The surface this binder covers on its target, a bacterial inorganic diphosphatase, takes in an exposed strand edge, a loop bearing a phenylalanine, a second strand and the start of the chain. All the structures and binding effects we'll discuss come from computation, and none has been measured.

Here is the target: MPNYSKLRAFNDDDDFNMVVETPRGSTVKLRYEPKTKVFTVSRALSLGLSYPFDWGFIPGTKAEDGDPVDALAIHDSATFPGVVLPCRALGVVDVSQKGDNGREENPRLILMPSWHERMGEFEKATGLPKRLREEIEQFFVSATFFTGKNPRIEGWRGPKAALHIVKKARTNRT

And here is our starting minibinder, the first baseline: DDLDLTPVRTPDPFQVIVDKKGNRVEIFIDPDHHAIFQHYDKNGNLFRVERRPIPKGVYVPFFDDD

Predicted complex (target, then binder):
């Protein structure tokens, strides 16, 4: 089974790797467990809710909460847990939520697969259609609504902010 | 419908999904660019096999250092 700690975050200056954790269409949240190298069902989503796009993490990163940087990859292809998508950043959704030490920032990258020609018309997340941004925001709030984390959408940032977050969180120096 | 259950030299699963009830899915990659999902109940009984194409551009990593 793959050891994702051996993957780097960047393939080149602006091409990230994303490990799929919870595929588009899943009604359950999946979580990678590094110690056992398996995926576990963390929880079911609320009735009628499913992941609108692939959800996962940037390998070779550690955010302030101790977990890898979180990401959502906008595309329509079917995937499954543990595959890797080479992605470009569109931006960041800034989310805050309750944590162990009060309200914590939990930024989430918005990515697109580098090979995805159909979605190539978007250069940055702030240029996404308003309805699509609102649906993504509503998903993030709804997905954790009953977990007691009280999520809030604080705003959106562009692709340069996404690059900065990954570079700052990078655990390898290459 | 299901894979040959006779002991053969097949690769280890690419990935495993487990739940708290002990249900398990093992994911295998075949040479024809497909993923094979083998679903086991909590008692270890194989009850479902699915075969799905792997989309182009999706990277299936193999790290064999354990």
């Amino acid at each position: 089974m793959p050891n994702y700690s051996k993957l780097r975050a960047f393939n080149d200056d602006d091409d990230f790797n994303m490990v799929v954790e919870t595929p588009r269409g899943s009604t359950v949240k999946l979580r990678y467990e590094p110690k056992t190298k398996v995926f576990t069902v963390s929880r079911a989503l609320s009735l009628g809710l499913s992941y609108p796009f692939d959800w996962g993490f940037i390998p070779g990163t550690k955010a302030e909460d101790g977990d890898p940087v979180d990401a959502l990859a906008i595309h329509d292809s079917a995937t499954f847990p543990g595959v890797v998508l080479p992605c470009r950043a569109l931006g960041v959704v800034d989310v805050s939520q309750k944590g162990d030490n009060g309200r914590e920032e939990n930024p989430r990258l918005i990515l697109m697969p580098s090979w995805h020609e159909r979605m190539g018309e978007f250069e940055k997340a702030t240029g996404l259609p308003k309805r699509l941004r609102e649906e993504i925001e509503q998903f993030f709030v709804s997905a954790t609504f009953f977990t007691g984390k009280n999520p809030r959408i604080e705003g959106w940032r562009g692709p340069k902010a996404a690059l900065h977050i990954v570079k700052k969180a990078r655990t390898n120096r290459t | 419908d299901d894979l040959d259950l006779t002991p053969v030299r097949t690769p280890d699963p690419f990935q495993v999904i487990v739940d708290k009830k002990g249900n398990r899915v093992e994911i295998f990659i075949d040479p024809d660019h497909h993923a094979i999902f083998q679903h086991y109940d909590k008692n270890g009984n194989l009850f479902r096999v699915e075969r799905r194409p792997i989309p182009k551009g999706v990277y299936v990593p193999f790290f064999d250092d354990d």

The binder's first strand pairs with the target's backbone at Phe39 and Val41. Binder residues Phe14, Ile27, Ile29, Ala35, Phe37 and Ile54 gather around target Phe80, and the binder's tail runs past target Val84 toward Lys6. Every edit is to the binder.

We begin with Val16Ile. This first-strand valine touches target Met1 and Val38, and its backbone hydrogen-bonds to Phe39. Here's what the edit does in the prediction: it leaves affinity about the same. Isoleucine keeps those contacts, so its extra carbon apparently adds little. Valine stays.

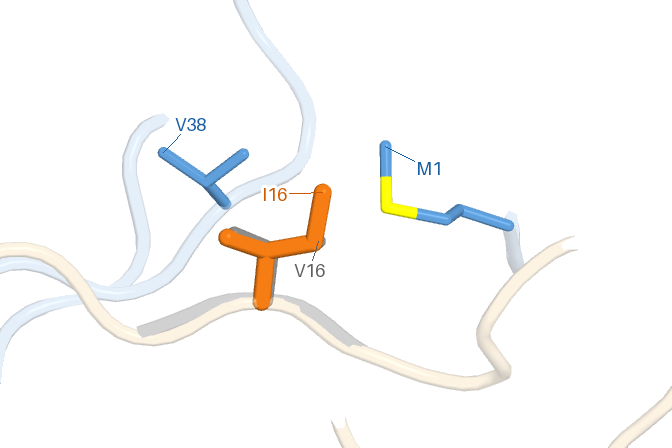
Val16Ile beside target Met1 and Val38, with the old side chain gray, the new one orange and the target's residues blue. Here and below, any dashes link polar atoms that lie close in one sampled model; the text follows the consensus of the predictions, so the two can differ.

The next round combines Gln15Lys and Asp66Tyr. On the first strand, Gln15 hydrogen-bonds to target Tyr4 and rests against Phe39; Asp66, ending the tail, has no steady partner. This form is predicted to grip far less tightly. No reliable pose emerges. Placing a charge beside an aromatic ring's greasy surface may be costly, but we can't separate the edits, and both are dropped.

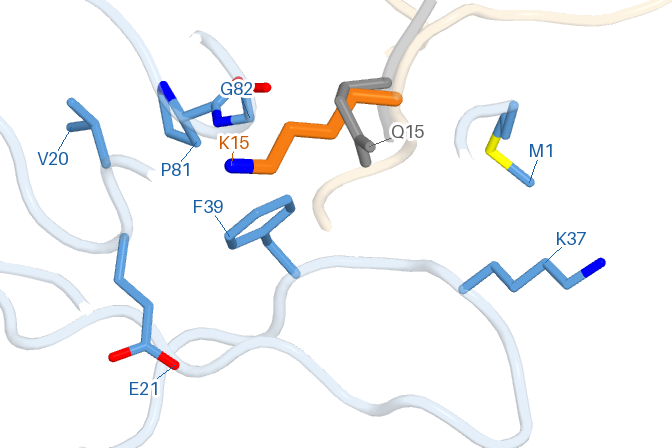
Gln15Lys, laid onto the earlier design's pose, near target Phe39, Pro81 and Gly82.

Now Lys21Glu reverses a charge in a loop that makes no lasting contact with the target. The binder bearing it is expected to stick about as well as the baseline. Glutamate finds no partner either, which probably explains the indifference. We keep lysine.

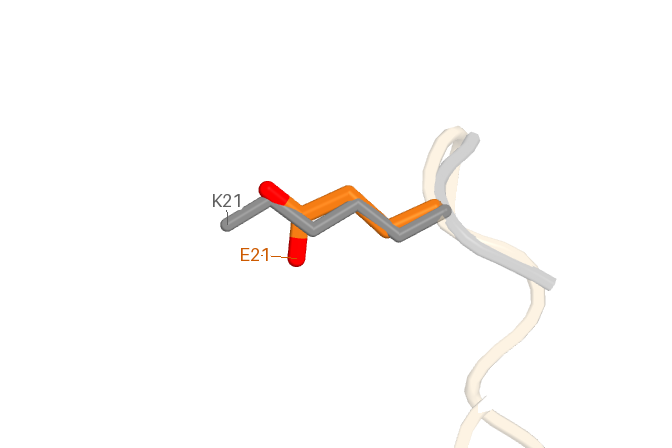
Lys21Glu, with no target residue close enough to draw.

Gln15Val changes the glutamine that reaches target Tyr4 and Phe39. This variant's modelled grip is tighter than before. The hydrogen bond goes, and valine nestles against Phe39 and Pro81. A compact, strand-favoring hydrophobic side chain plausibly suits those rings better than a flexible polar one. This becomes our baseline.

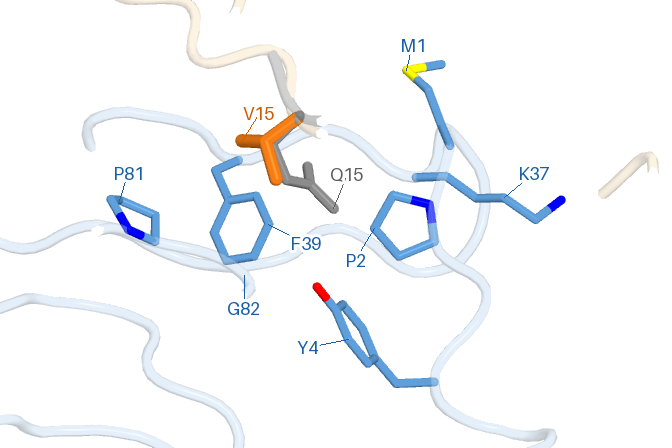
Gln15Val among target Tyr4, Phe39 and Pro81.

Out in the tail, Phe63 lies against target Pro2, Asn3, Tyr4 and Leu7. When Phe63Asn is applied, predicted binding should persist much as it is. Yet asparagine holds none of those contacts. Perhaps packing between a flexible tail and the end of a chain is worth little. The baseline stands.

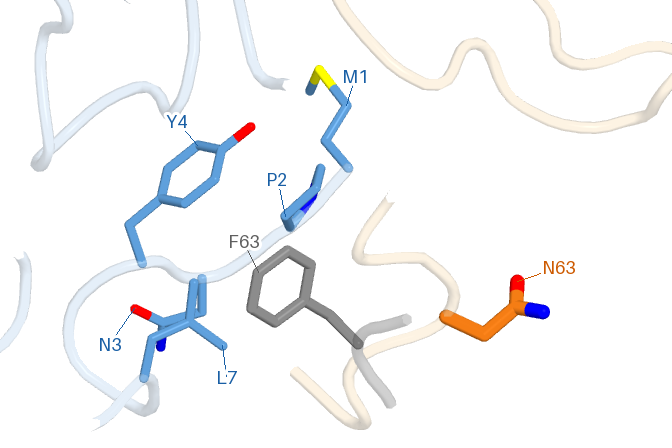
Phe63Asn beside target Pro2, Asn3, Tyr4 and Leu7.

Farther along, Asp64Lys and Asp66Glu replace tail residues with no steady hold on the target. Were the binder to take on both, the computed result would be little change in binding. Lys64 stays free, while Glu66 forms a salt bridge with target Lys6. Water likely competes for such an exposed pairing. Neither edit is kept.

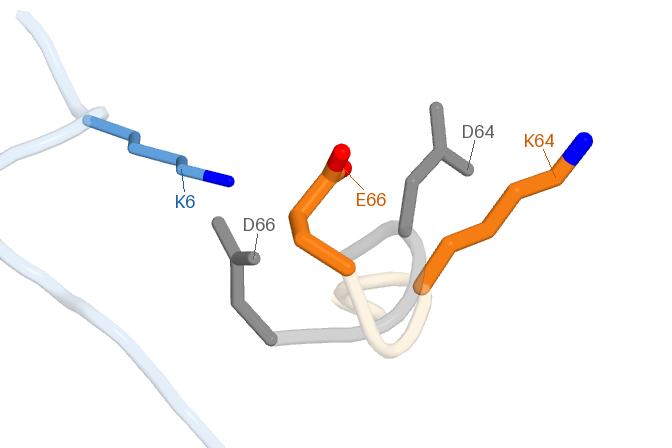
Asp66Glu and Asp64Lys with target Lys6, the old binder laid onto the new pose.

Phe37Tyr adds a hydroxyl to a third-strand ring that presses on target Phe80. Here the prediction is lower affinity. Tyrosine only grazes Phe80, suggesting that its polar tip fits poorly in this hydrophobic cluster. Phenylalanine stays.

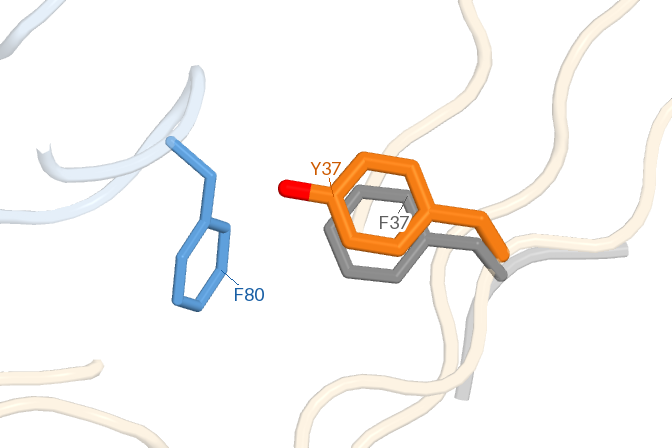
Phe37Tyr next to target Phe80.

Val60Met lengthens a tail residue that just brushes target Val83. This form is predicted to grip about as tightly. Methionine reaches Phe80 and Val83, and binder Pro55 also meets Phe80, but binder Ile29 and Ile54 lose it. The gains and losses seem to cancel, and we retain valine.

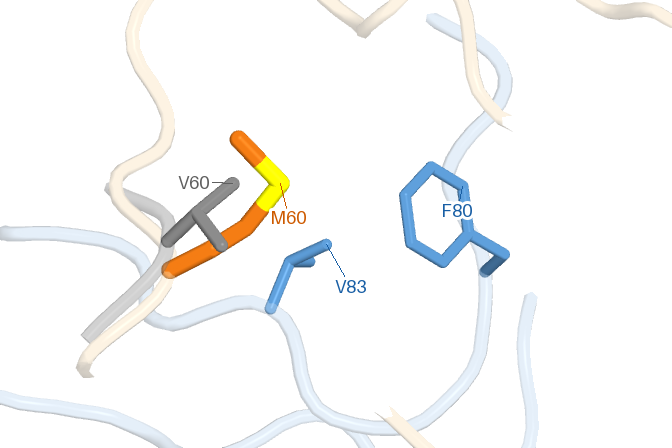
Val60Met with target Phe80 and Val83.

Ala35Leu enlarges a small third-strand residue touching target Phe80. The binder bearing it is expected to stick worse than the baseline. Leucine still touches the ring, and binder Arg52 and Pro55 join in, but binder Phe14, Ile27 and Ile29 lose their hold on it. The added bulk probably displaces Phe80 from its seat, so we set this aside.

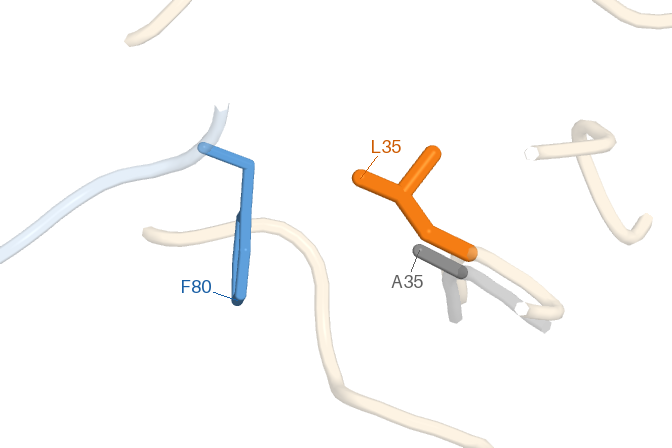
Ala35Leu against target Phe80.

Ile27Ala shrinks a second-strand residue that also contacts target Phe80. The modelled grip is looser than before. Alanine falls short of the target. Binder Ile29 loses Phe80 too, and binder Phe14 leaves Gly82 and Val83. Despite new contacts elsewhere, the pocket seems to have lost a supporting wall. Isoleucine remains.

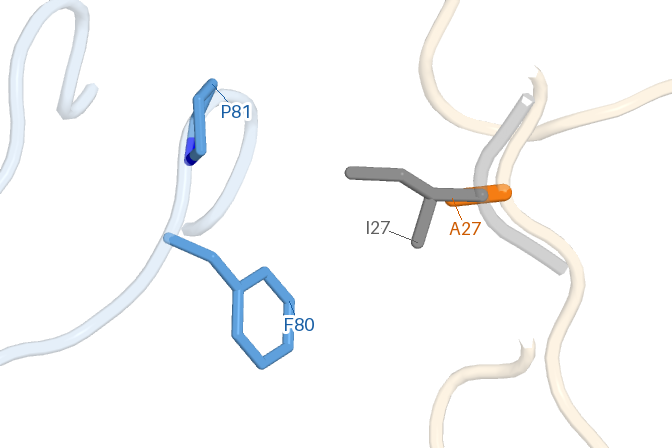
Ile27Ala near target Phe80 and Pro81.

This round pairs Phe14Gly with Tyr59Thr. First-strand Phe14 covers target Phe80, Gly82 and Val83, while Tyr59 in the tail meets Val84 through both side chain and backbone. With these edits, binding should weaken, by the prediction. Glycine merely skims Met1 and Pro2, and threonine keeps only the backbone hydrogen bond. Binder Phe62 moves onto Phe80 and Gly82, apparently without making up for the lost packing. Either edit could be responsible, and neither is kept.

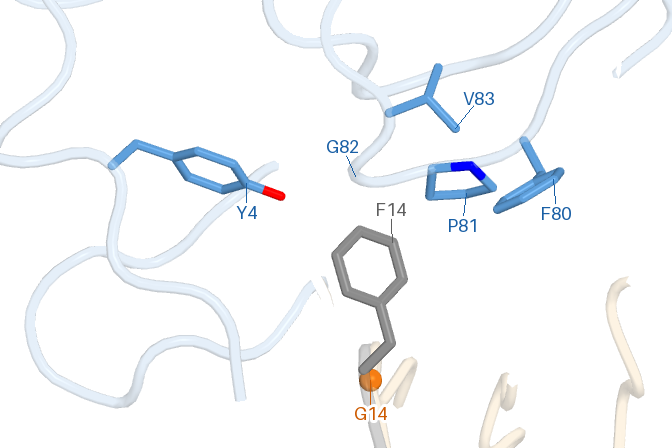
Phe14Gly beside target Phe80, Gly82 and Val83.

Next come Val15Met and Ala35Met, replacing the valine on target Phe39 and Pro81 and the alanine on Phe80. Were the binder to adopt them, we'd expect a large loss of binding. Met15 spreads over Pro2, Tyr4, Val38 and Phe39, leaving Pro81. Met35 touches Phe80, but binder Phe14, Ile27 and Ile29 lose that ring, just as with leucine. That points to crowding, though Met15 may contribute. We discard both.

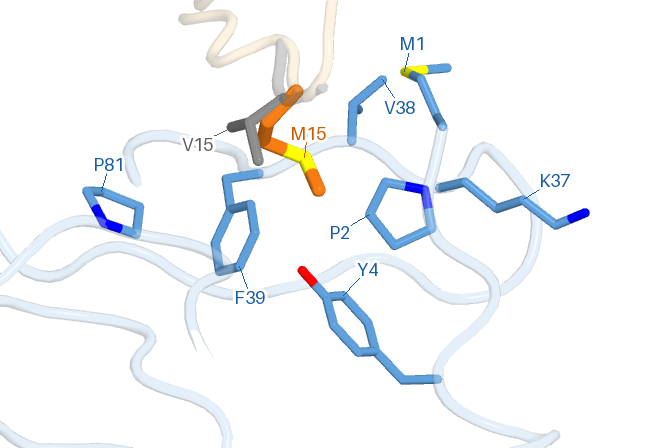
Val15Met among target Pro2, Tyr4, Val38 and Phe39.

Ala35Val makes a smaller addition to the alanine facing target Phe80. The edit lowers predicted affinity. Valine touches the ring and binder Pro55 gains it, but binder Ile54 loses it and binder Phe14 slips off Val83. Even this much branching appears to disturb the fit, so alanine stays.

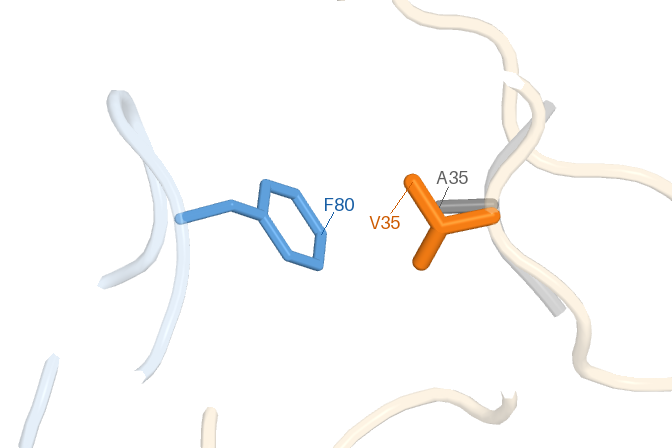
Ala35Val against target Phe80.

Ala35Lys puts a long, charged side chain at that same contact with target Phe80. This form is computed to grip far less tightly. There's no trustworthy pose to inspect, but lysine plausibly adds the cost of burying a charge to the crowding. The baseline holds.

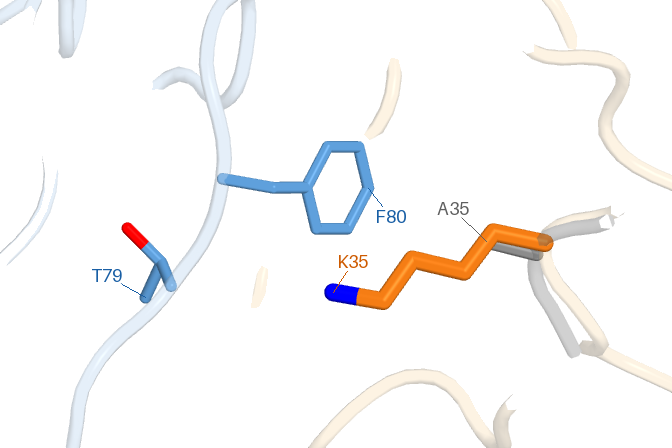
Ala35Lys near target Thr79 and Phe80.

Asp66Gln neutralizes the side chain at the tail's tip, which has no steady target contact in this baseline. The binder bearing it is predicted to stick about equally well. Glutamine is also unattached, so this charge seems to matter little. Aspartate stays.

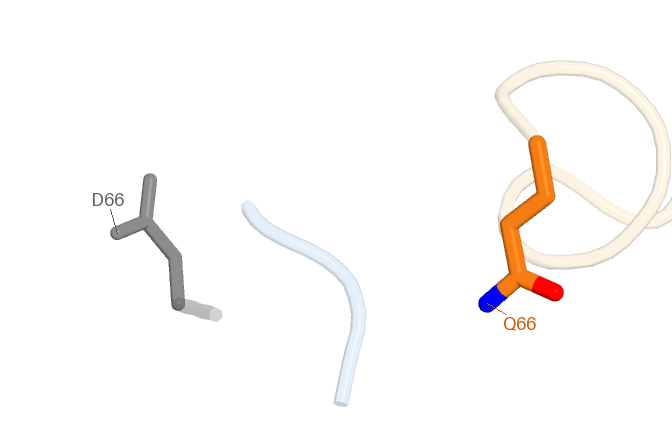
Asp66Gln, with the old binder laid onto the new pose and no target residue close enough to draw.

Now take Arg52Gln with Tyr59Ile. On the fourth strand, Arg52 hardly reaches target Thr79; Tyr59 leans on Val84 and pairs with its backbone. This variant's modelled grip is tighter than before. Gln52 hydrogen-bonds to the backbone of Thr79. Ile59 preserves the Val84 contacts and adds Pro86, while binder Pro55 gains Ala78. A shorter hydrogen-bonding side chain and a branched hydrophobic one could each help, so we can't assign the credit. Both are carried forward.

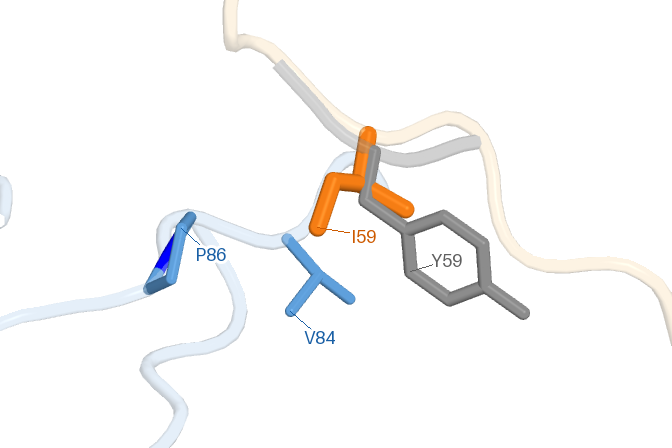
Tyr59Ile with target Val84 and Pro86.

That gives us the best design overall, carrying Gln15Val, Arg52Gln and Tyr59Ile. It has a confidently modelled interface and is predicted to bind better than the start.

Its sequence is: DDLDLTPVRTPDPFVVIVDKKGNRVEIFIDPDHHAIFQHYDKNGNLFRVERQPIPKGVIVPFFDDD

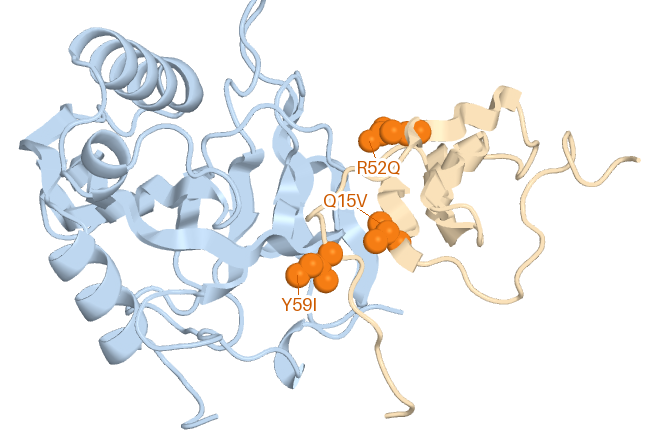
The whole final complex, with the target pale blue, the binder pale orange and the side chains that differ from the start as orange spheres.

So what does this target want? The predictions favor a close-fitting hydrophobic pocket for its Phe80: phenylalanine at binder position 37 and probably 14, isoleucine at 27 with Ile29 and Ile54 alongside, and little alanine at 35. They argue against bulk or charge at 35, a hydroxyl at 37 and trimming 27.

Along the target's strand edge, the favored design keeps backbone pairing through binder positions 16 and 18, with compact, hydrophobic valine at 15 against target Phe39. Longer replacements at 15 fare badly, though only in combined edits. The predictions also favor, as a pair, glutamine at 52 for the backbone of target Thr79 and isoleucine at 59 for target Val84 and Pro86. The edits tried at binder positions 21, 60 and 63, and the polar swaps at 64 and 66, make little predicted difference.